# A two-helix minibinder against a bacterial ECF sigma subunit

Target, an RNA polymerase ECF family sigma subunit: MGHQDQDDSRWALLMTAAQNGDQNSYTRLLREITPLLRRAARRGWPSGSSADIEDIVQETLLTVHAVRHTYDPGRAFHPWLLTLLQRRTVDAVRRRTRTNRREIAMDTLDVTFTAEATNNLYDSADHETLHKAIAMLPPGQQQAIELLKQKEMSLKEASAATGTSIAALKVATHRALKTLRARLTAAK

Starting binder, 67 residues: GKNVEEAFMMIFIARFAIRIAEKALEEAEDDDDDEEDKEYYEEMREEVKEILDEAVEKLGELLEEEE

Co-folded model of the target and the binder:
Amino acid sequence: MGHQDQDDSRWALLMTAAQNGDQNSYTRLLREITPLLRRAARRGWPSGSSADIEDIVQETLLTVHAVRHTYDPGRAFHPWLLTLLQRRTVDAVRRRTRTNRREIAMDTLDVTFTAEATNNLYDSADHETLHKAIAMLPPGQQQAIELLKQKEMSLKEASAATGTSIAALKVATHRALKTLRARLTAAK
Amino acid sequence: GKNVEEAFMMIFIARFAIRIAEKALEEAEDDDDDEEDKEYYEEMREEVKEILDEAVEKLGELLEEEE
């Protein structure tokens, strides 16, 4: 059994332990796969800047966290991980291509990117982690965030649905974001 | 809650808040709404980007540490 087979077996055990609540195993897994992801991202995009590669690694780690419970312990870990990385790499190349050639190829890619970006935000969010942070907000602020997050409503649409003025919704949204910021900075 | 979980939570919420602000700015583009709304969301977006950068740096530090 080669080094790569032993690594895959160890990562599968670490992820299985993480799925069962072992946070130390999860942290170790993430530390071990990060240099692997960096090398794989570079292979997938040899001409990407260092910042581009680190963005792909970051996006992949966020995706791993968001979908960590979908890993099947009976399957090899490395192919599962690389599938997530490949998807993030393709997304990054599309974004760079669109930026570099905006004037020529905007019509289709911009529409697709906007829809995918919105879905990726909701798909990549860890429901438990996000819910915990939102649950710490006062009820009116929770409502404002939930309406904007879950329904993708404009302020006008949320005003019509709730009977709350647009001005009041702006205030509630602002307060919710400030409260979340304060909790994020104070958590250290 | 520790370290990696907190860093992920900060990143997810910061990215979410940025996208809310960007969506609000996009919707206000051709609207007859008040120009103060655009400035408000632009300022909020920049504030949250600073938090996002901090959270990403924290995650990187946690993943570079040796046990």

The site was mostly helical and had two regions. One, including target L30, R31, Q58, L62 and H65, met the beginning of binder helix 1 and the end of helix 2. The other, from target A133 to K188, offered leucines and basic side chains to the rest of both helices.

All structures and effects described here came from computation, with no experiment behind them. Each mutant was built on the best design so far, called the baseline, and compared with it. Mutations always refer to the binder.

## Contacts along both helices

In I20Y/Y40T, the original I20 rested against target L148, and Y40 lay on target H174 and hydrogen-bonded to its backbone. Predicted binding was weaker, and the mutant could not be placed reliably on the target. Tyrosine may have been too bulky at 20, or threonine too short at 40.

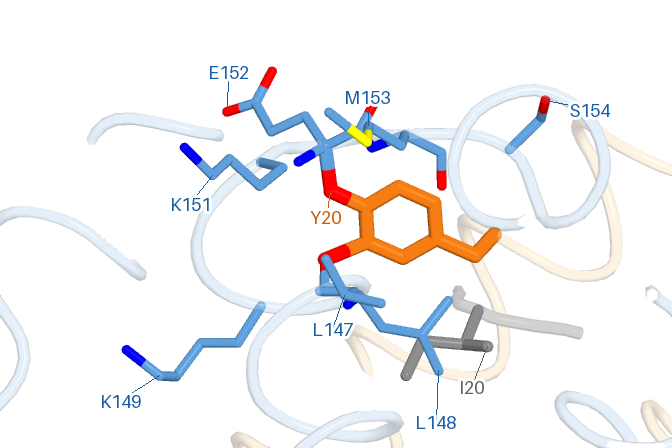
I20Y near target L148, K149 and E152, with the old side chain gray, the new one orange and target residues blue. Only one of the repeated predictions is pictured each time, with dashes for its possible hydrogen bonds; a bond that most other predictions lack is treated as absent in the text.

F8E/F12H/A17L altered three positions in helix 1. F8 sat among target L30, L61, L62 and H65, F12 touched target L62, H65 and D126, and A17 grazed target L177. The result was a large predicted loss, with no dependable binding geometry. Burying a charge among leucines is costly, which made F8E a plausible cause, though it was not tested alone.

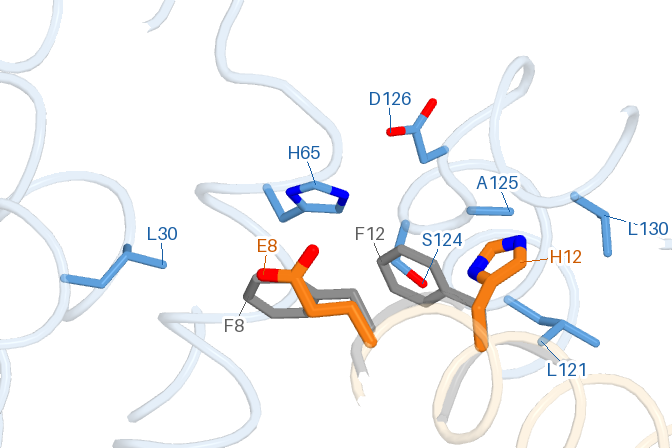
F8E and F12H, overlaid on the earlier pose, with target L30, H65 and D126.

R15E/Y41E put acids in place of R15, which formed a salt bridge with target E59 and touched target L62, and Y41, which contacted target L155. The pair was expected to hurt, and the pose became uncertain. An acid facing target E59 could have turned attraction into repulsion, while Y41E gave up an aromatic surface.

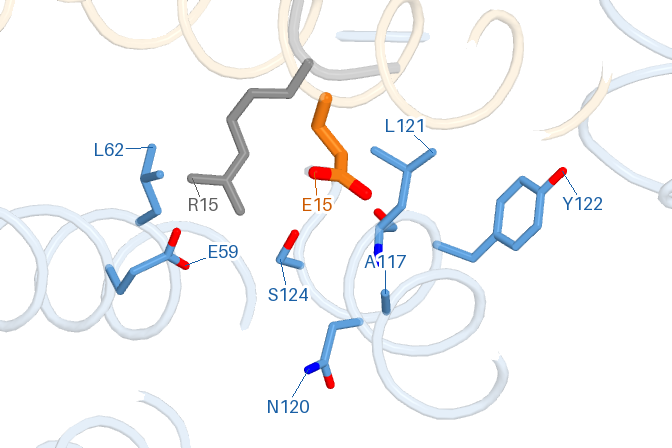
R15E, overlaid on the earlier pose, with target E59 and L62.

## The patch around target L62 and the salt bridges of helix 2

E6V/F8L/E54D changed E6, in marginal contact with target A187; F8, in its leucine-rich pocket; and E54, paired with target K188. Predicted binding was much weaker, and no trustworthy complex emerged. Leucine kept position 8 hydrophobic but may have filled the pocket poorly. The shorter acid at 54 could also have contributed.

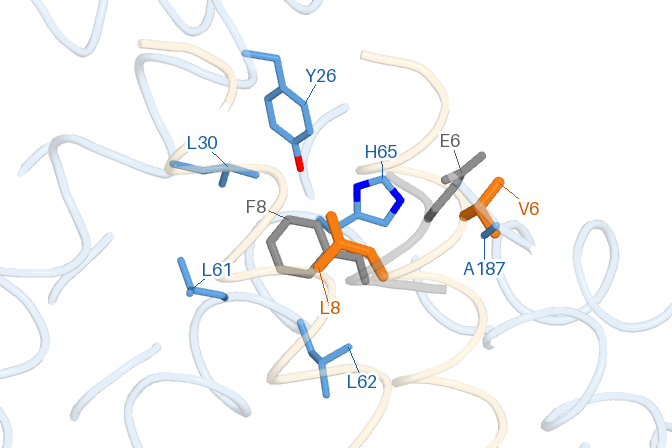
F8L and E6V with target Y26, L30, L61, L62, H65 and A187.

F8M/E27D/D32E replaced the same phenylalanine, along with E27, which touched target S154, and D32, a loop residue without lasting contacts. A large predicted loss followed, again without a clear pose. Every mutant lacking F8 had fared very badly, suggesting that the pocket needed a broad, rigid ring, although each carried other mutations too.

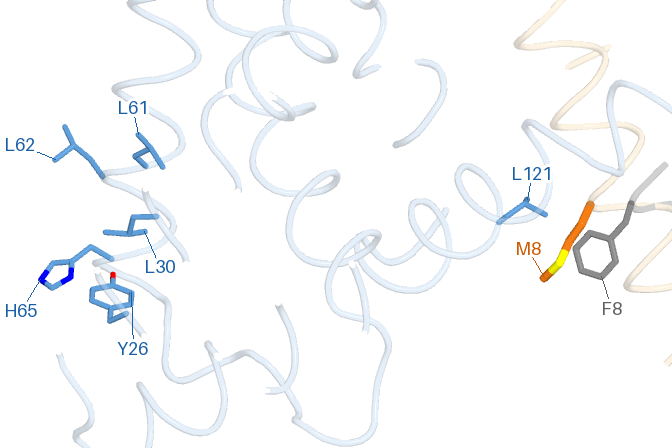
F8M with target Y26, L30, L61, L62 and H65.

E47K reversed the charge of a residue that formed a salt bridge with target R181. On its own it was expected to hurt greatly, and it left the binder's placement unresolved. The likely reason was the loss of that bridge, compounded by a positive charge beside the arginine.

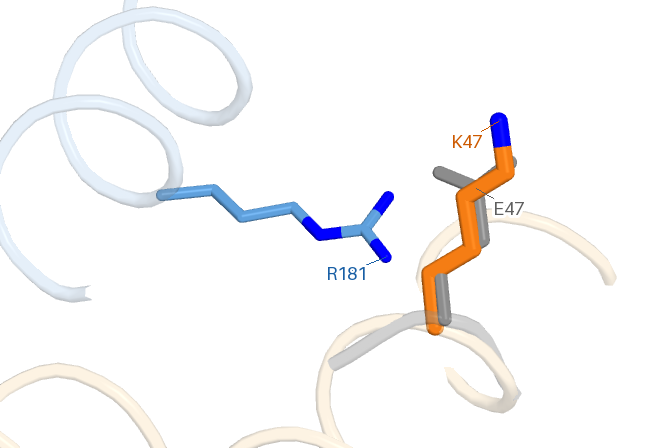
E47K, overlaid on the earlier pose, with target R181.

## Around target L184, Q58 and R31

M10Y/V56R involved M10, which lay against target L184, and V56, which lay against target Q58. The mutant gave a predicted gain and became the baseline. Y10 touched target R183 as well as L184, and R56 formed a salt bridge with target D55 and hydrogen bonds with target Q58. Binder Y40 lost its hydrogen bond to target H174. A long, charged side chain seemed to suit the polar surroundings of 56, but the ring at 10 may have shared the credit.

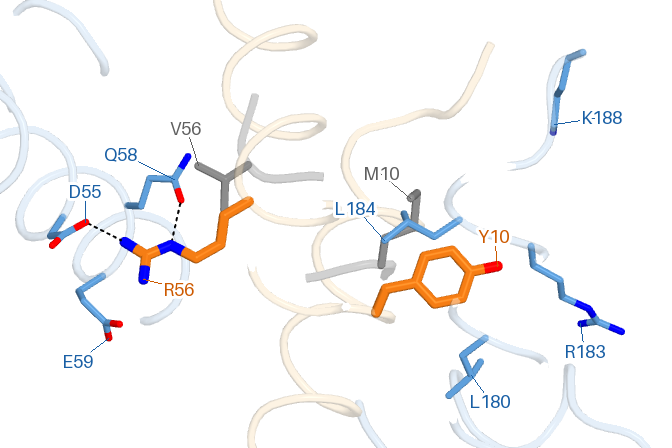
M10Y and V56R with target D55, Q58, R183 and L184.

In A55H/E65M/E67N, A55 had only brushed target L184, E65 had formed a salt bridge with target R31, and E67 had no stable partner. Predicted binding was stronger, and all three mutations were carried forward. H55 lightly touched target L184, A187 and K188, M65 lay along target R31, and N67 stayed free. Elsewhere, binder A14 and A17 settled against target L184 and L180, and D37 hydrogen-bonded to target H174. Closer seating of helix 1 may have mattered more than the new side chains' own contacts.

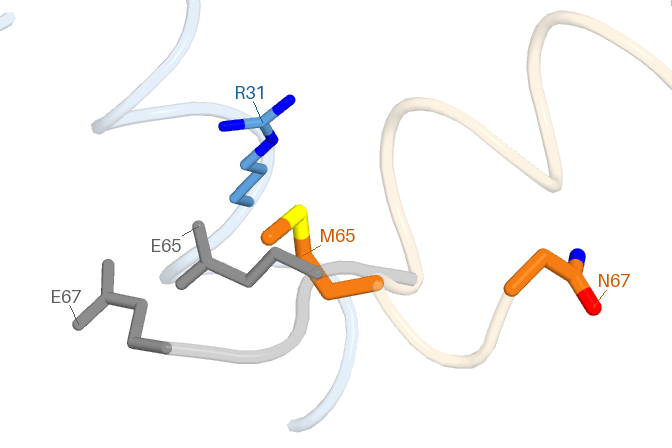
E65M and E67N near target R31, with the old binder overlaid on the new pose.

E5N/M65K changed E5, which touched target Q23 and Y26, and the new methionine beside target R31. Predicted binding was essentially unchanged, so the baseline stayed. N5 made only faint contacts, while K65 still lay against target R31. Position 65 apparently tolerated long side chains of differing charge.

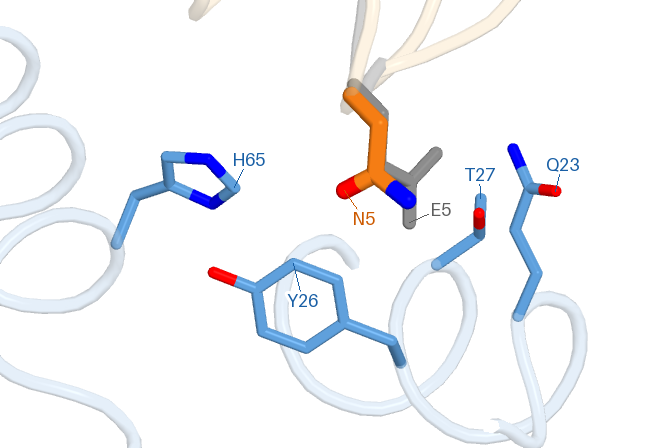
E5N with target Q23, Y26, T27 and H65.

## Around target L177 and R181

A24L/E27M/E47W introduced three large hydrophobic residues. A24 had grazed target T173, E27 had touched target S154 and L155 and hydrogen-bonded to the L155 backbone, and E47 had paired with target R181. This brought a predicted loss. L24 reached target T173 and L177, M27 met target L155 and K170, and W47 lay against target R181. The hydrogen bond and salt bridge were gone, and nonpolar contact apparently did not compensate.

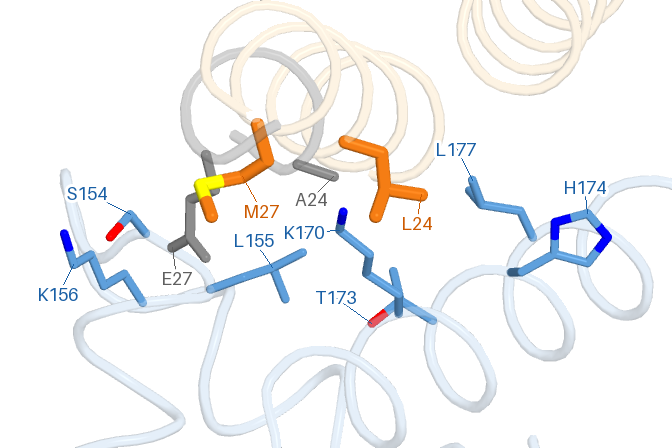
E27M and A24L with target S154, L155, K170, T173 and L177.

V48L lengthened a side chain that rested on target R181. Predicted binding was stronger, and this mutant became the baseline. L48 kept the same partner, while binder H55 now sat firmly against target A187 and K188. Leucine probably fitted the nonpolar stem of the arginine better, and it also favors helices more than valine does.

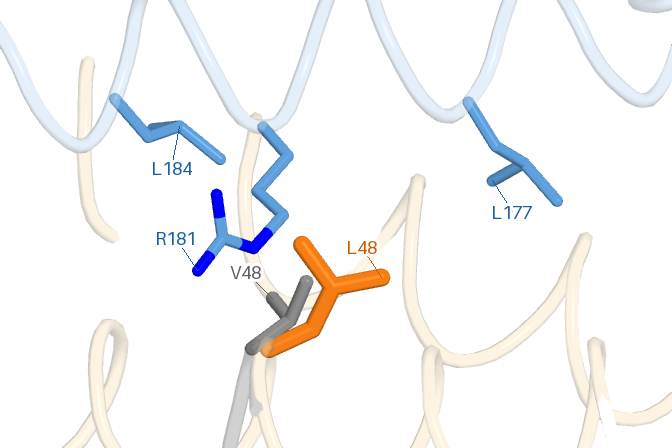
V48L with target L177, R181 and L184.

M44P/L63M changed M44, which spanned target L177, K178 and R181, and L63, which touched target L30 and R31. The combination was expected to hurt. P44 retained only target L177, and M63 traded target R31 for L61. Binder D37, Y40 and Y41 all lost their hydrogen bonds to target H174. Proline lacks the amide hydrogen a helix needs and may have distorted this stretch, although L63M could not be excluded.

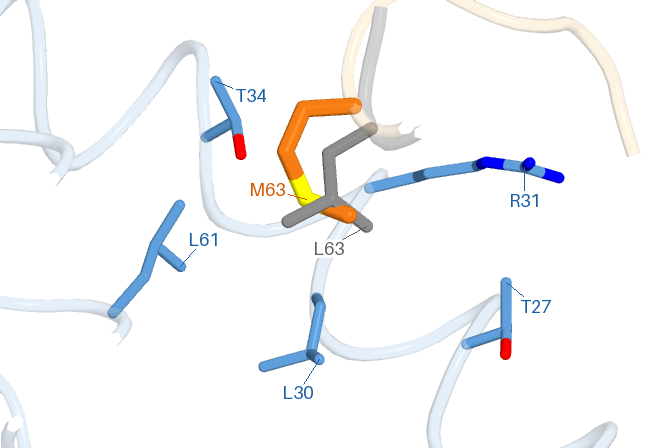
L63M with target L30, R31 and L61.

F12N/E27D/E47R replaced F12, which lay against target L62, H65 and D126; E27, next to target S154 and bonded to the L155 backbone; and E47, the partner of target R181. Predicted binding came out weaker. N12 hydrogen-bonded to target D126 but lost the ring's packing, D27 made only loose contacts, and R47 put a like charge beside target R181. Any of these could have contributed. Lysine, tryptophan and arginine at 47 had all accompanied predicted losses, consistent with a need for the acid.

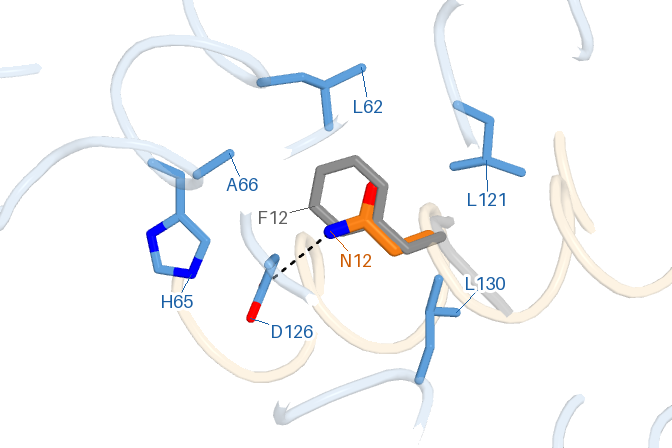
F12N with target L62, H65 and D126.

## Side chains facing target K149, T129, R181 and Q58

R19K exchanged one basic residue for another against target K149. There was no appreciable predicted change, and the baseline was retained. K19 kept the contact, suggesting that arginine's head group was dispensable. Binder D37 and Y40 lost hydrogen bonds to target H174 without evident cost.

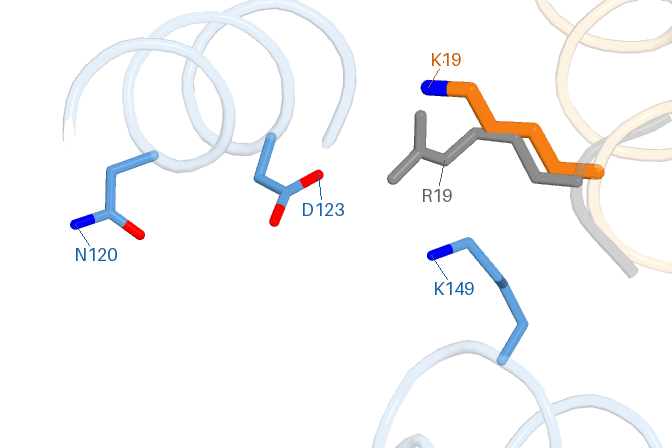
R19K with target N120, D123 and K149.

M9A trimmed a side chain that touched target T129. Predicted binding held level, and the mutation was not adopted. A9 scarcely reached target T129, so the methionine's contact had probably contributed little.

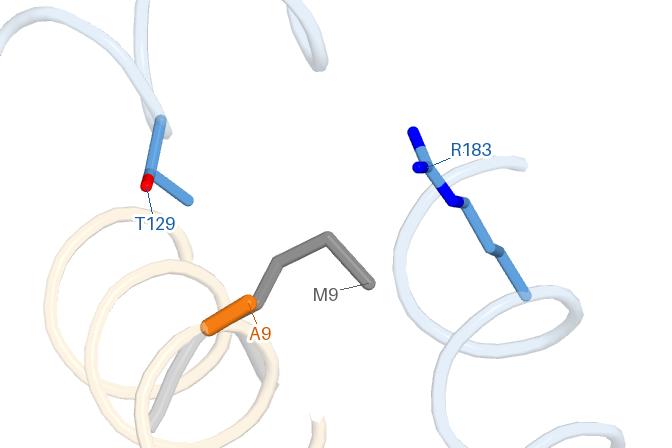
M9A with target T129 and R183.

L48M replaced the leucine resting on target R181. The outcome was a predicted loss. M48 touched target L180, R181 and L184, while binder A21 lost contact with target L177. Wider contact did not bring a better result. With valine also inferior, position 48 seemed to prefer leucine's particular length and branching.

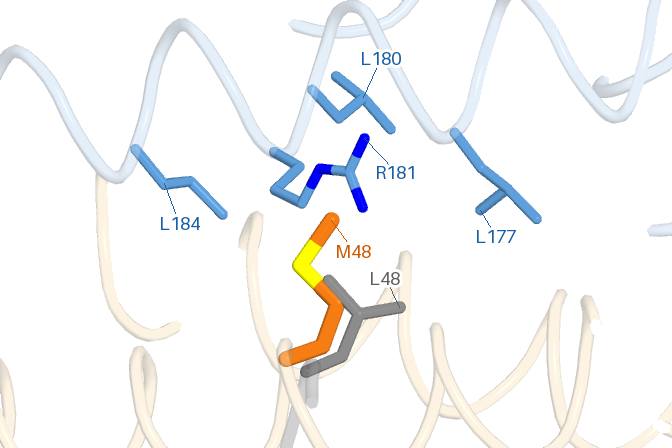
L48M with target L177, L180, R181 and L184.

K2I/G60R changed K2, which had no persistent contact, and G60, which skimmed target Q58. The pair was expected neither to help nor to hurt, and was not kept. I2 brushed target A187, R60 brushed target E54 and Q58, and binder H55 lost its close contact with target A187 and K188. Both mutated positions seemed too peripheral to add much.

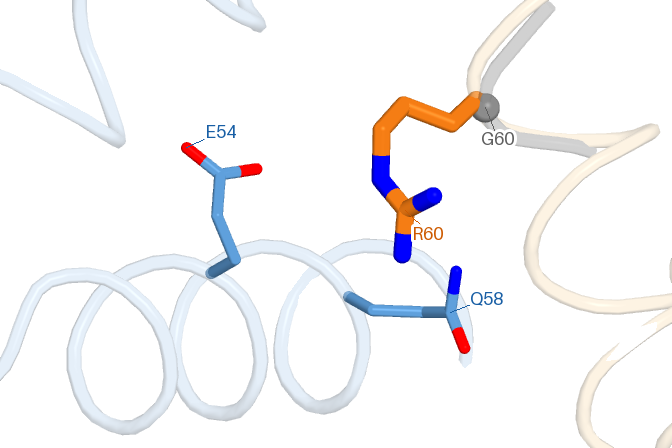
G60R with target E54 and Q58.

## The interface as a whole

The best design carried M10Y/V48L/A55H/V56R/E65M/E67N. It had a confidently modelled interface and a large predicted gain over the start.

Final binder: GKNVEEAFMYIFIARFAIRIAEKALEEAEDDDDDEEDKEYYEEMREELKEILDEHREKLGELLEMEN

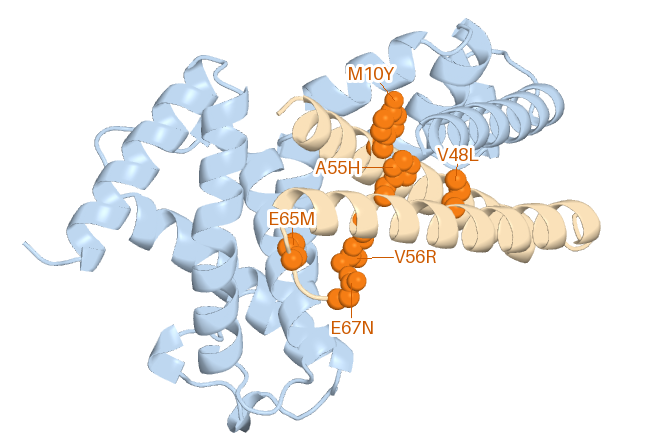
The final complex, with the target pale blue, the binder pale orange and side chains that differ from the start as orange spheres.

The predictions favored aromatic rings at binder positions 8 and 12, against the patch around target L62 and H65. Around target R181, they favored glutamate at 47 for the charge and leucine at 48 for the nonpolar stem, the two preferences established by single mutations.

Evidence from combined mutations supported tyrosine at 10 against target L184 and arginine at 56 beside target D55, Q58 and E59. It also supported keeping R15 opposite target E59, E27 at the target L155 backbone, and I20, Y40, Y41 and M44 along the surface around target H174 and L177. Binder positions 2, 5, 9, 19, 60 and 65 tolerated the substitutions tried.

The predictions argued against giving up the ring at 8, placing proline within helix 2, trading polar pairs for hydrophobic bulk, and setting a positive charge at 47 against target R181.